User: The target is the fatty acid oxidation complex subunit alpha.

Target sequence: MKIFILRHGEAENFANTDAERQLTPRGRTESEAVAQACKARGFAHFDKVLVSPYIRAQQTWQETSAHFSAKSIQTCEDITPYGQSDQVFDFANAMIDVEKIETLLFVSHLPLVGYLTSEFVKDMTPPMFPTSGLVCIEFDPQTQRGEVLWHSKP

Starting minibinder: DDELFRRLSRYMSEYLKSLQSMPDSEVNSLKLTRLPNGDDPDDEDSTRFLAEYFDKDGNELGAEEFTV

Co-folded model of the target and the binder:
Amino acid sequence: MKIFILRHGEAENFANTDAERQLTPRGRTESEAVAQACKARGFAHFDKVLVSPYIRAQQTWQETSAHFSAKSIQTCEDITPYGQSDQVFDFANAMIDVEKIETLLFVSHLPLVGYLTSEFVKDMTPPMFPTSGLVCIEFDPQTQRGEVLWHSKP
Amino acid sequence: DDELFRRLSRYMSEYLKSLQSMPDSEVNSLKLTRLPNGDDPDDEDSTRFLAEYFDKDGNELGAEEFTV
């Protein structure tokens, strides 16, 4: 099955709270562009999408809607910047098994996106994600082995 | 009390290892600094950071600003 990990697009530096920082015009453009490139690679429909409650992550998912579609979209409180990658990995594995997920997308933040990549690819050090960076992983839930297929940048 | 900074510092330490494994890499060390929002140098609630990269002689190779 395929795991996709997307860091939110470029966001404004200031808001009333960190969770309320919104995408810049560039962040919107780059999020759409990365989704278009992913669609061109043959991936535009996801069985499940997990999105951070932070506005910049929600907006990033919204900007992908010209290219992406999903069977199920869920706001996930566990994938904020403070999310614990081992807990997210265990939760994702349970969900993959119960719901028979073939394609799973996370829309999240640093540092979690890097750590979560290493949960799926155990021998890999956490990679660096630019804003709108998207990683695709081939993951076998039975063997628990994964491999990064590509890392797309805007 | 700075959980975000500690998590990012650990993450950037792992990233440094990956940079050092690249062929012809000159990167020897990395410094992470929290940047204040606006003009307040004591703004500890900022989610803005500066990563600075150095060679073995302490020369700056590059820097990048990022946020979470």
């Amino acid at each position: 099955m395929k795991i996709f990990i997307l860091r939110h697009g470029e966001a404004e530096n200031f808001a009333n709270t960190d969770a309320e920082r919104q995408l810049t015009p560039r962040g919107r453009t780059e999020s759409e562009a990365v989704a278009q490139a992913c669609k061109a690679r043959g991936f535009a429909h996801f069985d499940k999408v997990l999105v951070s409650p932070y506005i910049r992550a929600q907006q990033t998912w919204q900007e992908t809607s010209a290219h992406f579609s999903a069977k199920s979209i869920q706001t996930c409180e566990d994938i904020t910047p403070y999310g614990q990658s081992d807990q997210v990995f265990d939760f994702a594995n349970a969900m993959i098994d119960v719901e028979k997920i073939e394609t799973l997308l996370f829309v999240s933040h640093l540092p979690l996106v890097g750590y979560l990549t290493s949960e799926f690819v155990k021998d890999m050090t956490p990679p660096m994600f630019p804003t709108s960076g998207l990683v695709c992983i081939e993951f076998d839930p039975q063997t628990q082995r994964g491999e990064v297929l590509w890392h797309s940048k805007p | 009390d700075d959980e975000l900074f500690r998590r990012l510092s650990r993450y950037m330490s792992e990233y440094l290892k990956s940079l050092q494994s690249m062929p012809d890499s000159e990167v020897n060390s990395l410094k992470l600094t929290r940047l204040p929002n606006g003009d307040d140098p004591d703004d500890e609630d900022s989610t803005r950071f500066l990563a600075e990269y150095f060679d073995k002689d302490g020369n700056e190779l590059g820097a990048e600003e990022f946020t979470v």

Expert: All structures and outcomes here are computed predictions, not measurements.

User: The first design combines L4I, Y11S, E14K and N37Q. In the binder's first helix, L4 touches target Y82, E14 touches P126, and Y11 lies against L110, P111, G114, Y115 and P126 through M128. Loop residue N37 meets target F14. What happens?

Expert: The set is predicted to be severely damaging, with no reliable binding mode. Serine probably leaves that largely nonpolar patch uncovered, though no mutation is isolated.

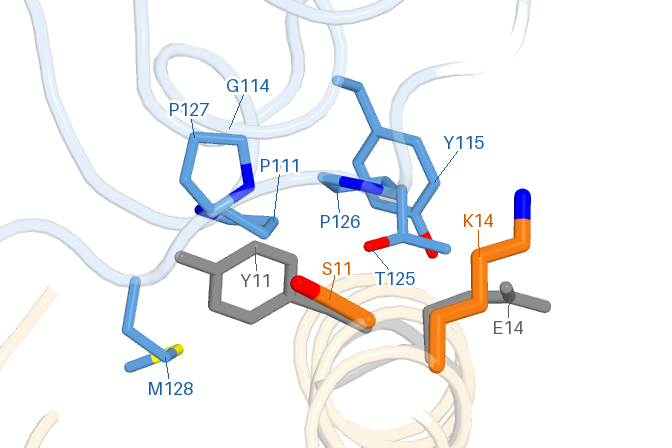
Y11S and E14K near target P111, Y115 and M128, with old side chains gray, new ones orange and target residues blue. In every panel, a dashed line is a polar contact in that particular model; the text counts only contacts that most of the models share.

User: What about L4F, R10L and R48E? L4 rests on target Y82, helical R10 grazes Y115, and R48, on the second strand, contacts N13.

Expert: Together they are expected to hurt. F4 adds target P81 and P111, L10 still skims Y115, and E48 hardly reaches N13. That weakened contact may outweigh the added packing.

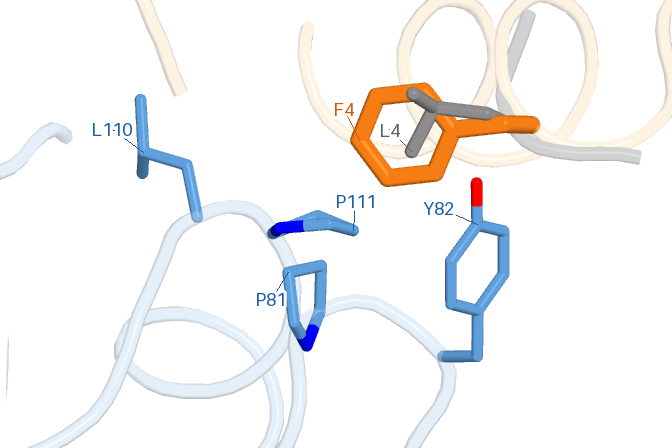
L4F beside target P81, Y82 and P111.

User: And E3P, Y11E, Y15F and N37Q? Helical E3 and Y15 touch target Y82 and M128 respectively, Y11 covers the nonpolar patch, and N37 meets F14.

Expert: This is computed to be highly unfavorable, and no convincing complex forms. A charge on the patch is a plausible cause, and proline may disturb the helix.

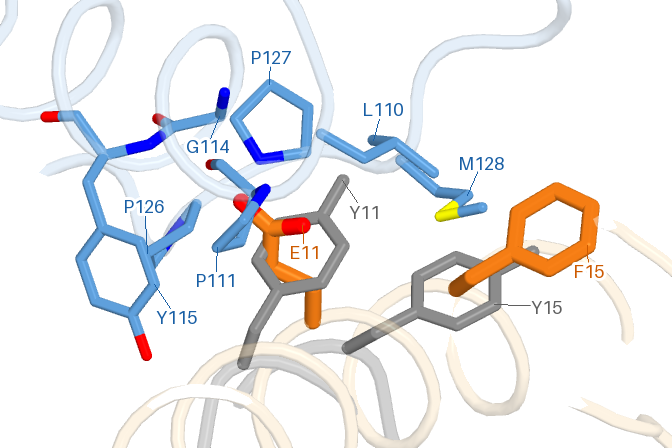
Y11E and Y15F near target Y115, P126 and M128.

User: How about L4K, R10I and V68A? L4 meets target Y82 and R10 brushes Y115. Terminal V68 sits against P81 and L110, its backbone hydrogen-bonding to H8, R21 and R56.

Expert: They are expected to hurt badly, leaving the binder's placement uncertain. Charged lysine and small alanine could both weaken hydrophobic packing.

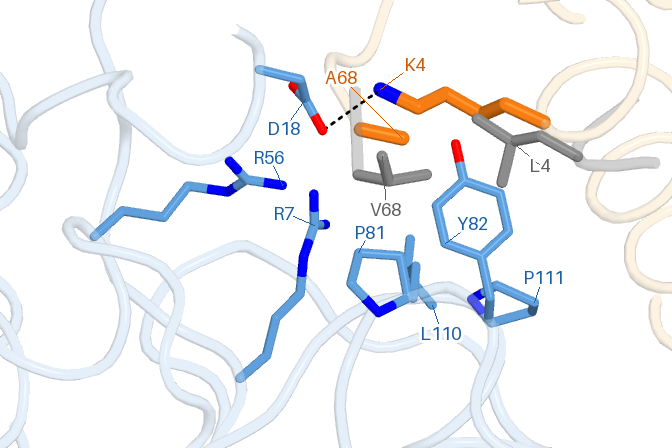
V68A and L4K near target P81, Y82 and L110.

User: What does T47P do alone? Loop residue T47 touches and hydrogen-bonds to target D18.

Expert: It is predicted to be tolerated, and the parent stays. Proline keeps the contact without the bond. Binder S46 gains a hydrogen bond to target N13's backbone, perhaps compensating, while N37 leaves F14.

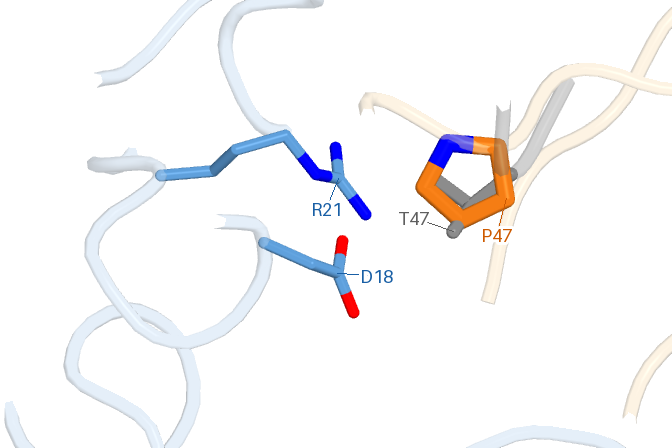
T47P beside target D18 and R21.

User: And L8V, where the helical leucine leans on target P111?

Expert: The computed effect is neutral, so it is not kept. Valine scarcely reaches P111, and binder Y11 and M12 lose target G114 and M128 respectively, suggesting some slack here.

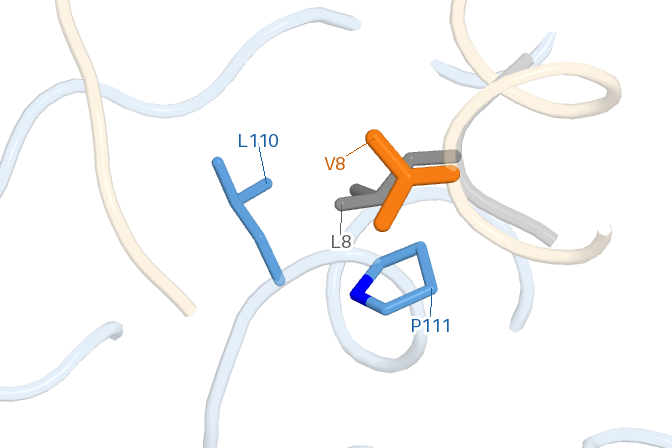
L8V near target L110 and P111.

User: N37D changes the loop residue against target F14. Does the charge matter?

Expert: Little change is expected, and the parent stands. Similarly sized aspartate retains F14, although binder Y11 loses target G114.

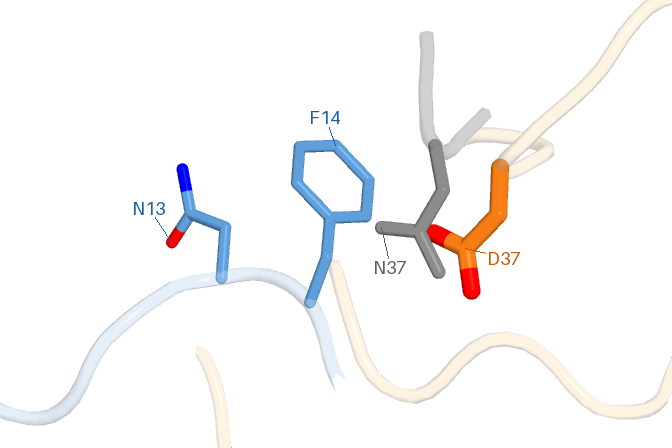
N37D beside target N13 and F14.

User: Consider R7N, Y11D, E14Q and R48L. Binder R7 touches target Y82 and hydrogen-bonds to G83 and Y115. Y11 covers the patch, E14 meets P126, and R48 meets N13.

Expert: Heavy damage is predicted, with no dependable pose. Position 11 again turns small and polar, a likely contributor, though shortening binder R7 may also matter.

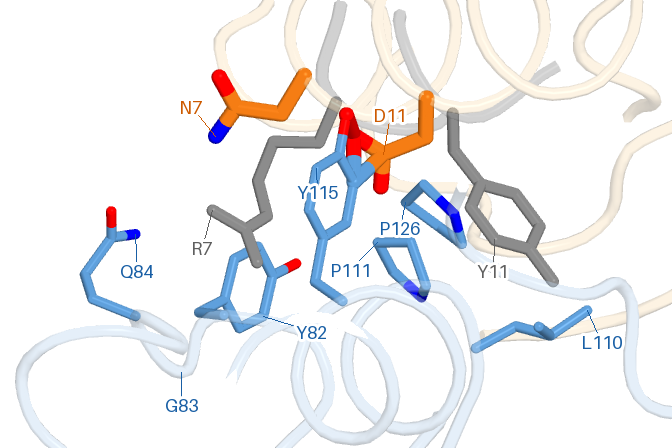
Y11D and R7N near target Y82, P111 and Y115.

User: What of R10Y, given that R10 only brushes target Y115?

Expert: The prediction is that it is tolerated, leaving the parent unchanged. Tyrosine now packs against Y115, but that contact apparently adds little.

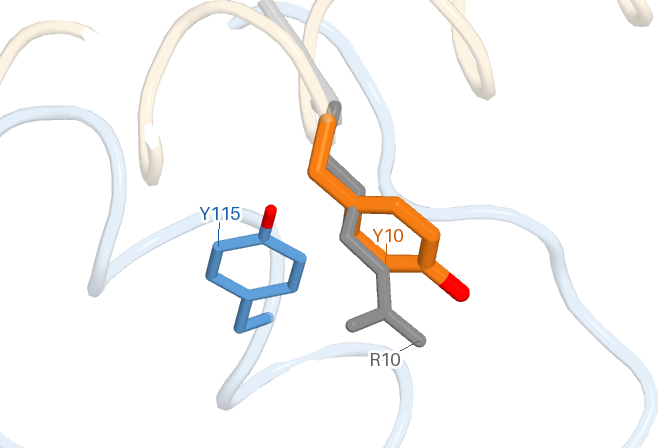
R10Y beside target Y115.

User: Y11F removes the hydroxyl from the ring covering the patch. Y11 also hydrogen-bonds to target P127's backbone and, through its own backbone, to Y115. How does it fare?

Expert: It is predicted to be advantageous and becomes the parent. F11 loses the P127 bond and the G114 contact but keeps the rest. The patch seems to prefer a wholly nonpolar side chain, perhaps because burying a hydroxyl costs more than its bond repays.

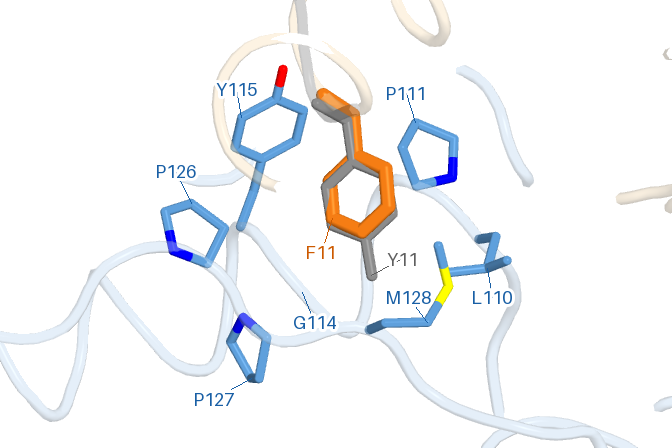
Y11F among target L110, P111, Y115 and M128.

User: What about L8I, T47V and R48I? In this parent, L8 touches target P111, T47 bonds to D18, and R48 contacts N13 and F14.

Expert: They are computed to be neutral overall and are not adopted. I8 retains P111, V47 touches D18 and R21 without the bond, and I48 keeps only N13. Elsewhere, binder N37 gains target N13 while binder R7, T67 and V68 lose interactions, so the changes may cancel.

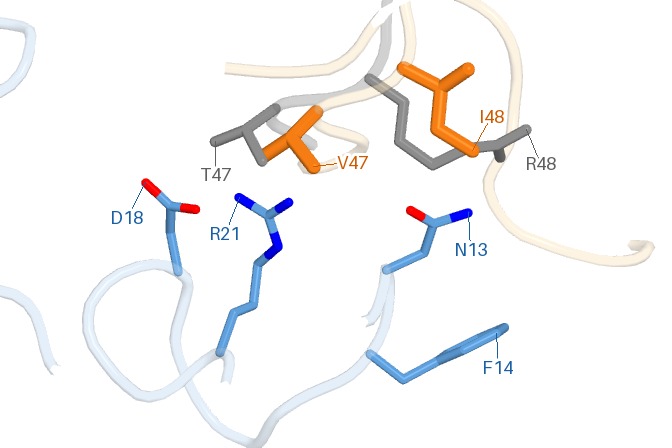
T47V and R48I near target N13, D18 and R21.

User: And S21A, T47P, R48F and T67D? Helical S21 has no lasting target contact, T47 bonds to D18, and R48 meets N13 and F14. T67, on the third strand, hydrogen-bonds to target R21 and, by its backbone, to target R7.

Expert: This combination is expected to help and is carried forward. D67 forms salt bridges with target R7 and R21, F48 lies against N13 and R21, P47 touches D18, and A21 stays clear. Charge pairing is a plausible reason, though untested alone.

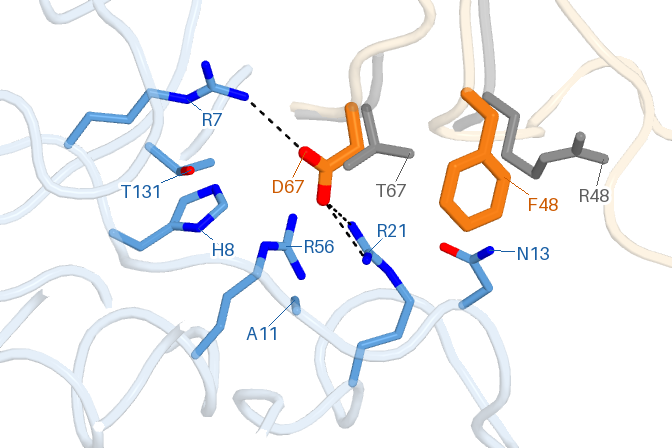
T67D and R48F near target R7, N13 and R21.

User: What happens with L4I, R7W and F11I? L4 now touches target P81 and Y82, binder R7 hydrogen-bonds to G83 and Y115, and F11 covers the patch.

Expert: The result is computed to be favorable, giving a new parent. W7 gives up the G83 bond but spreads over target Y82, Q84, P111 and Y115. I4 adds P111, while I11 loses L110, P127 and its bond to Y115. Binder R10 settles against target Y115 and P126. Tryptophan's broad ring may complement the smaller isoleucine, but the credit cannot be divided.

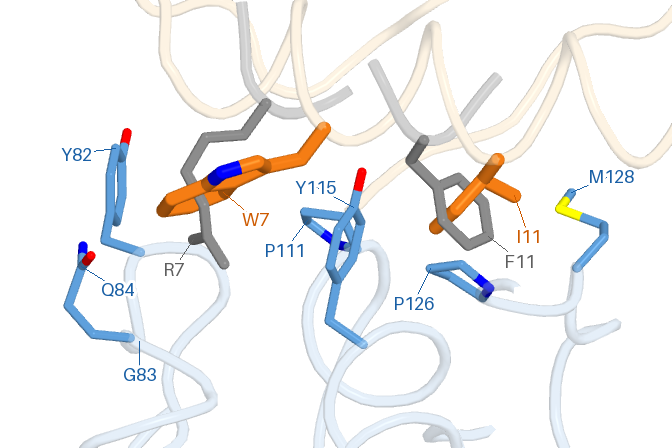
F11I and R7W near target Y82, P111 and Y115.

User: How about W7R, I11F and E14D? W7 spans target Y82, Q84, P111 and Y115, I11 touches P111, Y115, P126 and M128, and E14 now meets T125.

Expert: These are predicted to be strongly damaging. Binder R7 bonds to the backbones of target Y82 and G83 but packs only against Y82. F11 regains its earlier contacts, D14 touches P126, and binder I4 and R10 lose their added packing. Losing tryptophan's coverage probably matters, although E14D may contribute.

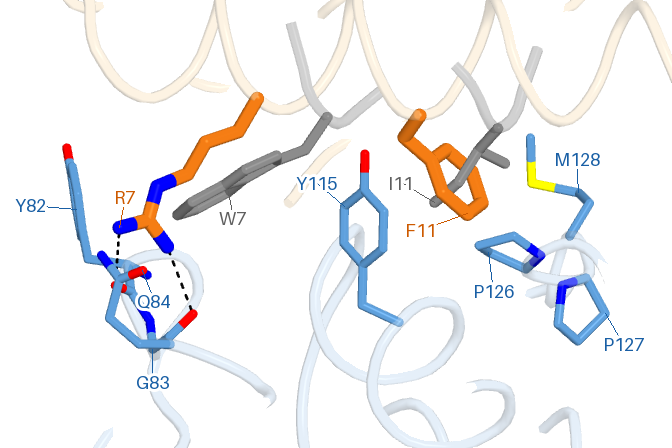
I11F and W7R near target Y82, Y115 and M128.

User: And P47Q, F48S and V68T? P47 touches target D18, F48 meets N13 and R21, and V68 rests on P81 and L110.

Expert: The computed outcome is unfavorable. Q47 adds a hydrogen bond to target Y82 and T68 keeps valine's contacts, but S48 loses hold of the target. The missing ring, or a hydroxyl against nonpolar residues, could explain it.

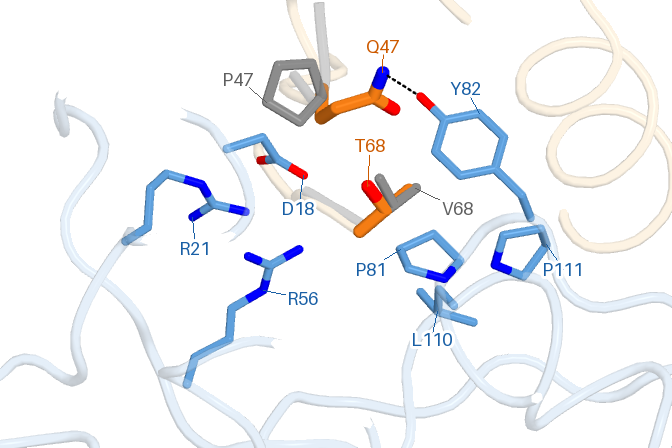
V68T and P47Q near target D18, P81 and L110.

User: What about L8F, R10Q, P47A and F48A? L8 touches target P111, R10 meets Y115 and P126, P47 meets D18, and F48 meets N13 and R21.

Expert: They are expected to hurt greatly, and no trustworthy complex emerges. F8 may crowd the interface while the alanines remove packing.

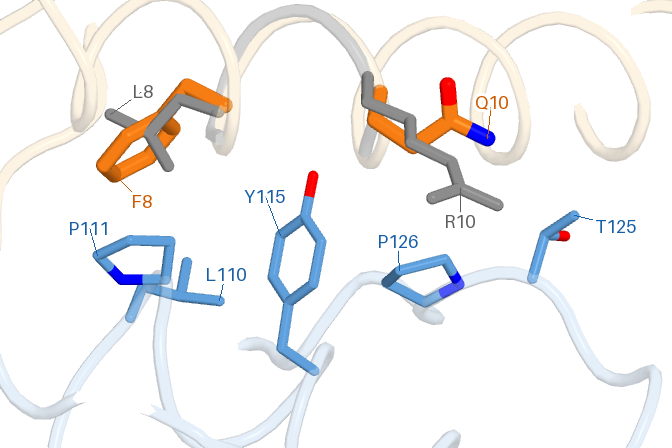
R10Q and L8F near target P111, Y115 and P126.

User: Which design is best overall, and what does this target want?

Expert: The best carries L4I, R7W, Y11I, S21A, T47P, R48F and T67D, and is predicted to be far better than the start.

Final minibinder: DDEIFRWLSRIMSEYLKSLQAMPDSEVNSLKLTRLPNGDDPDDEDSPFFLAEYFDKDGNELGAEEFDV

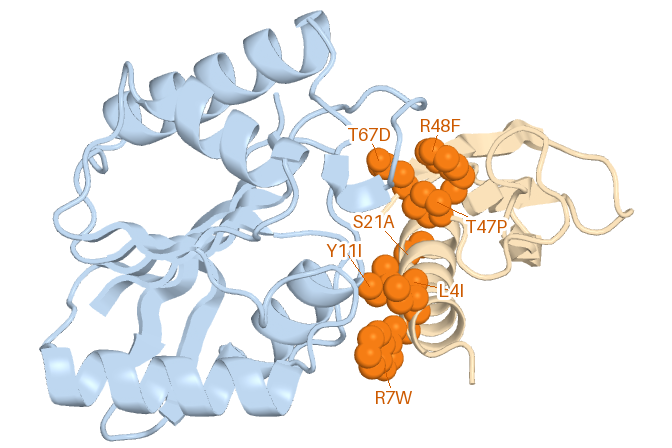
The final complex, with the target pale blue, the binder pale orange and side chains that differ from the start as orange spheres.

The predictions favor a hydrophobic helix face over target Y82, P111, Y115, P126 and M128: isoleucine at binder position 4, tryptophan at 7, an aliphatic residue at 8 and a nonpolar one at 11. Phenylalanine outperforms tyrosine at 11, and isoleucine works alongside W7. They also favor F48 against target N13 and R21, an acid at 67 facing target R7 and R21, and V68 against P81 and L110. Positions 10, 37 and 47 accept some substitution.

The predictions argue against small polar or charged residues at 11, lysine at 4, small residues at 48, and shrinking V68 or making it polar, though each appears only alongside other mutations.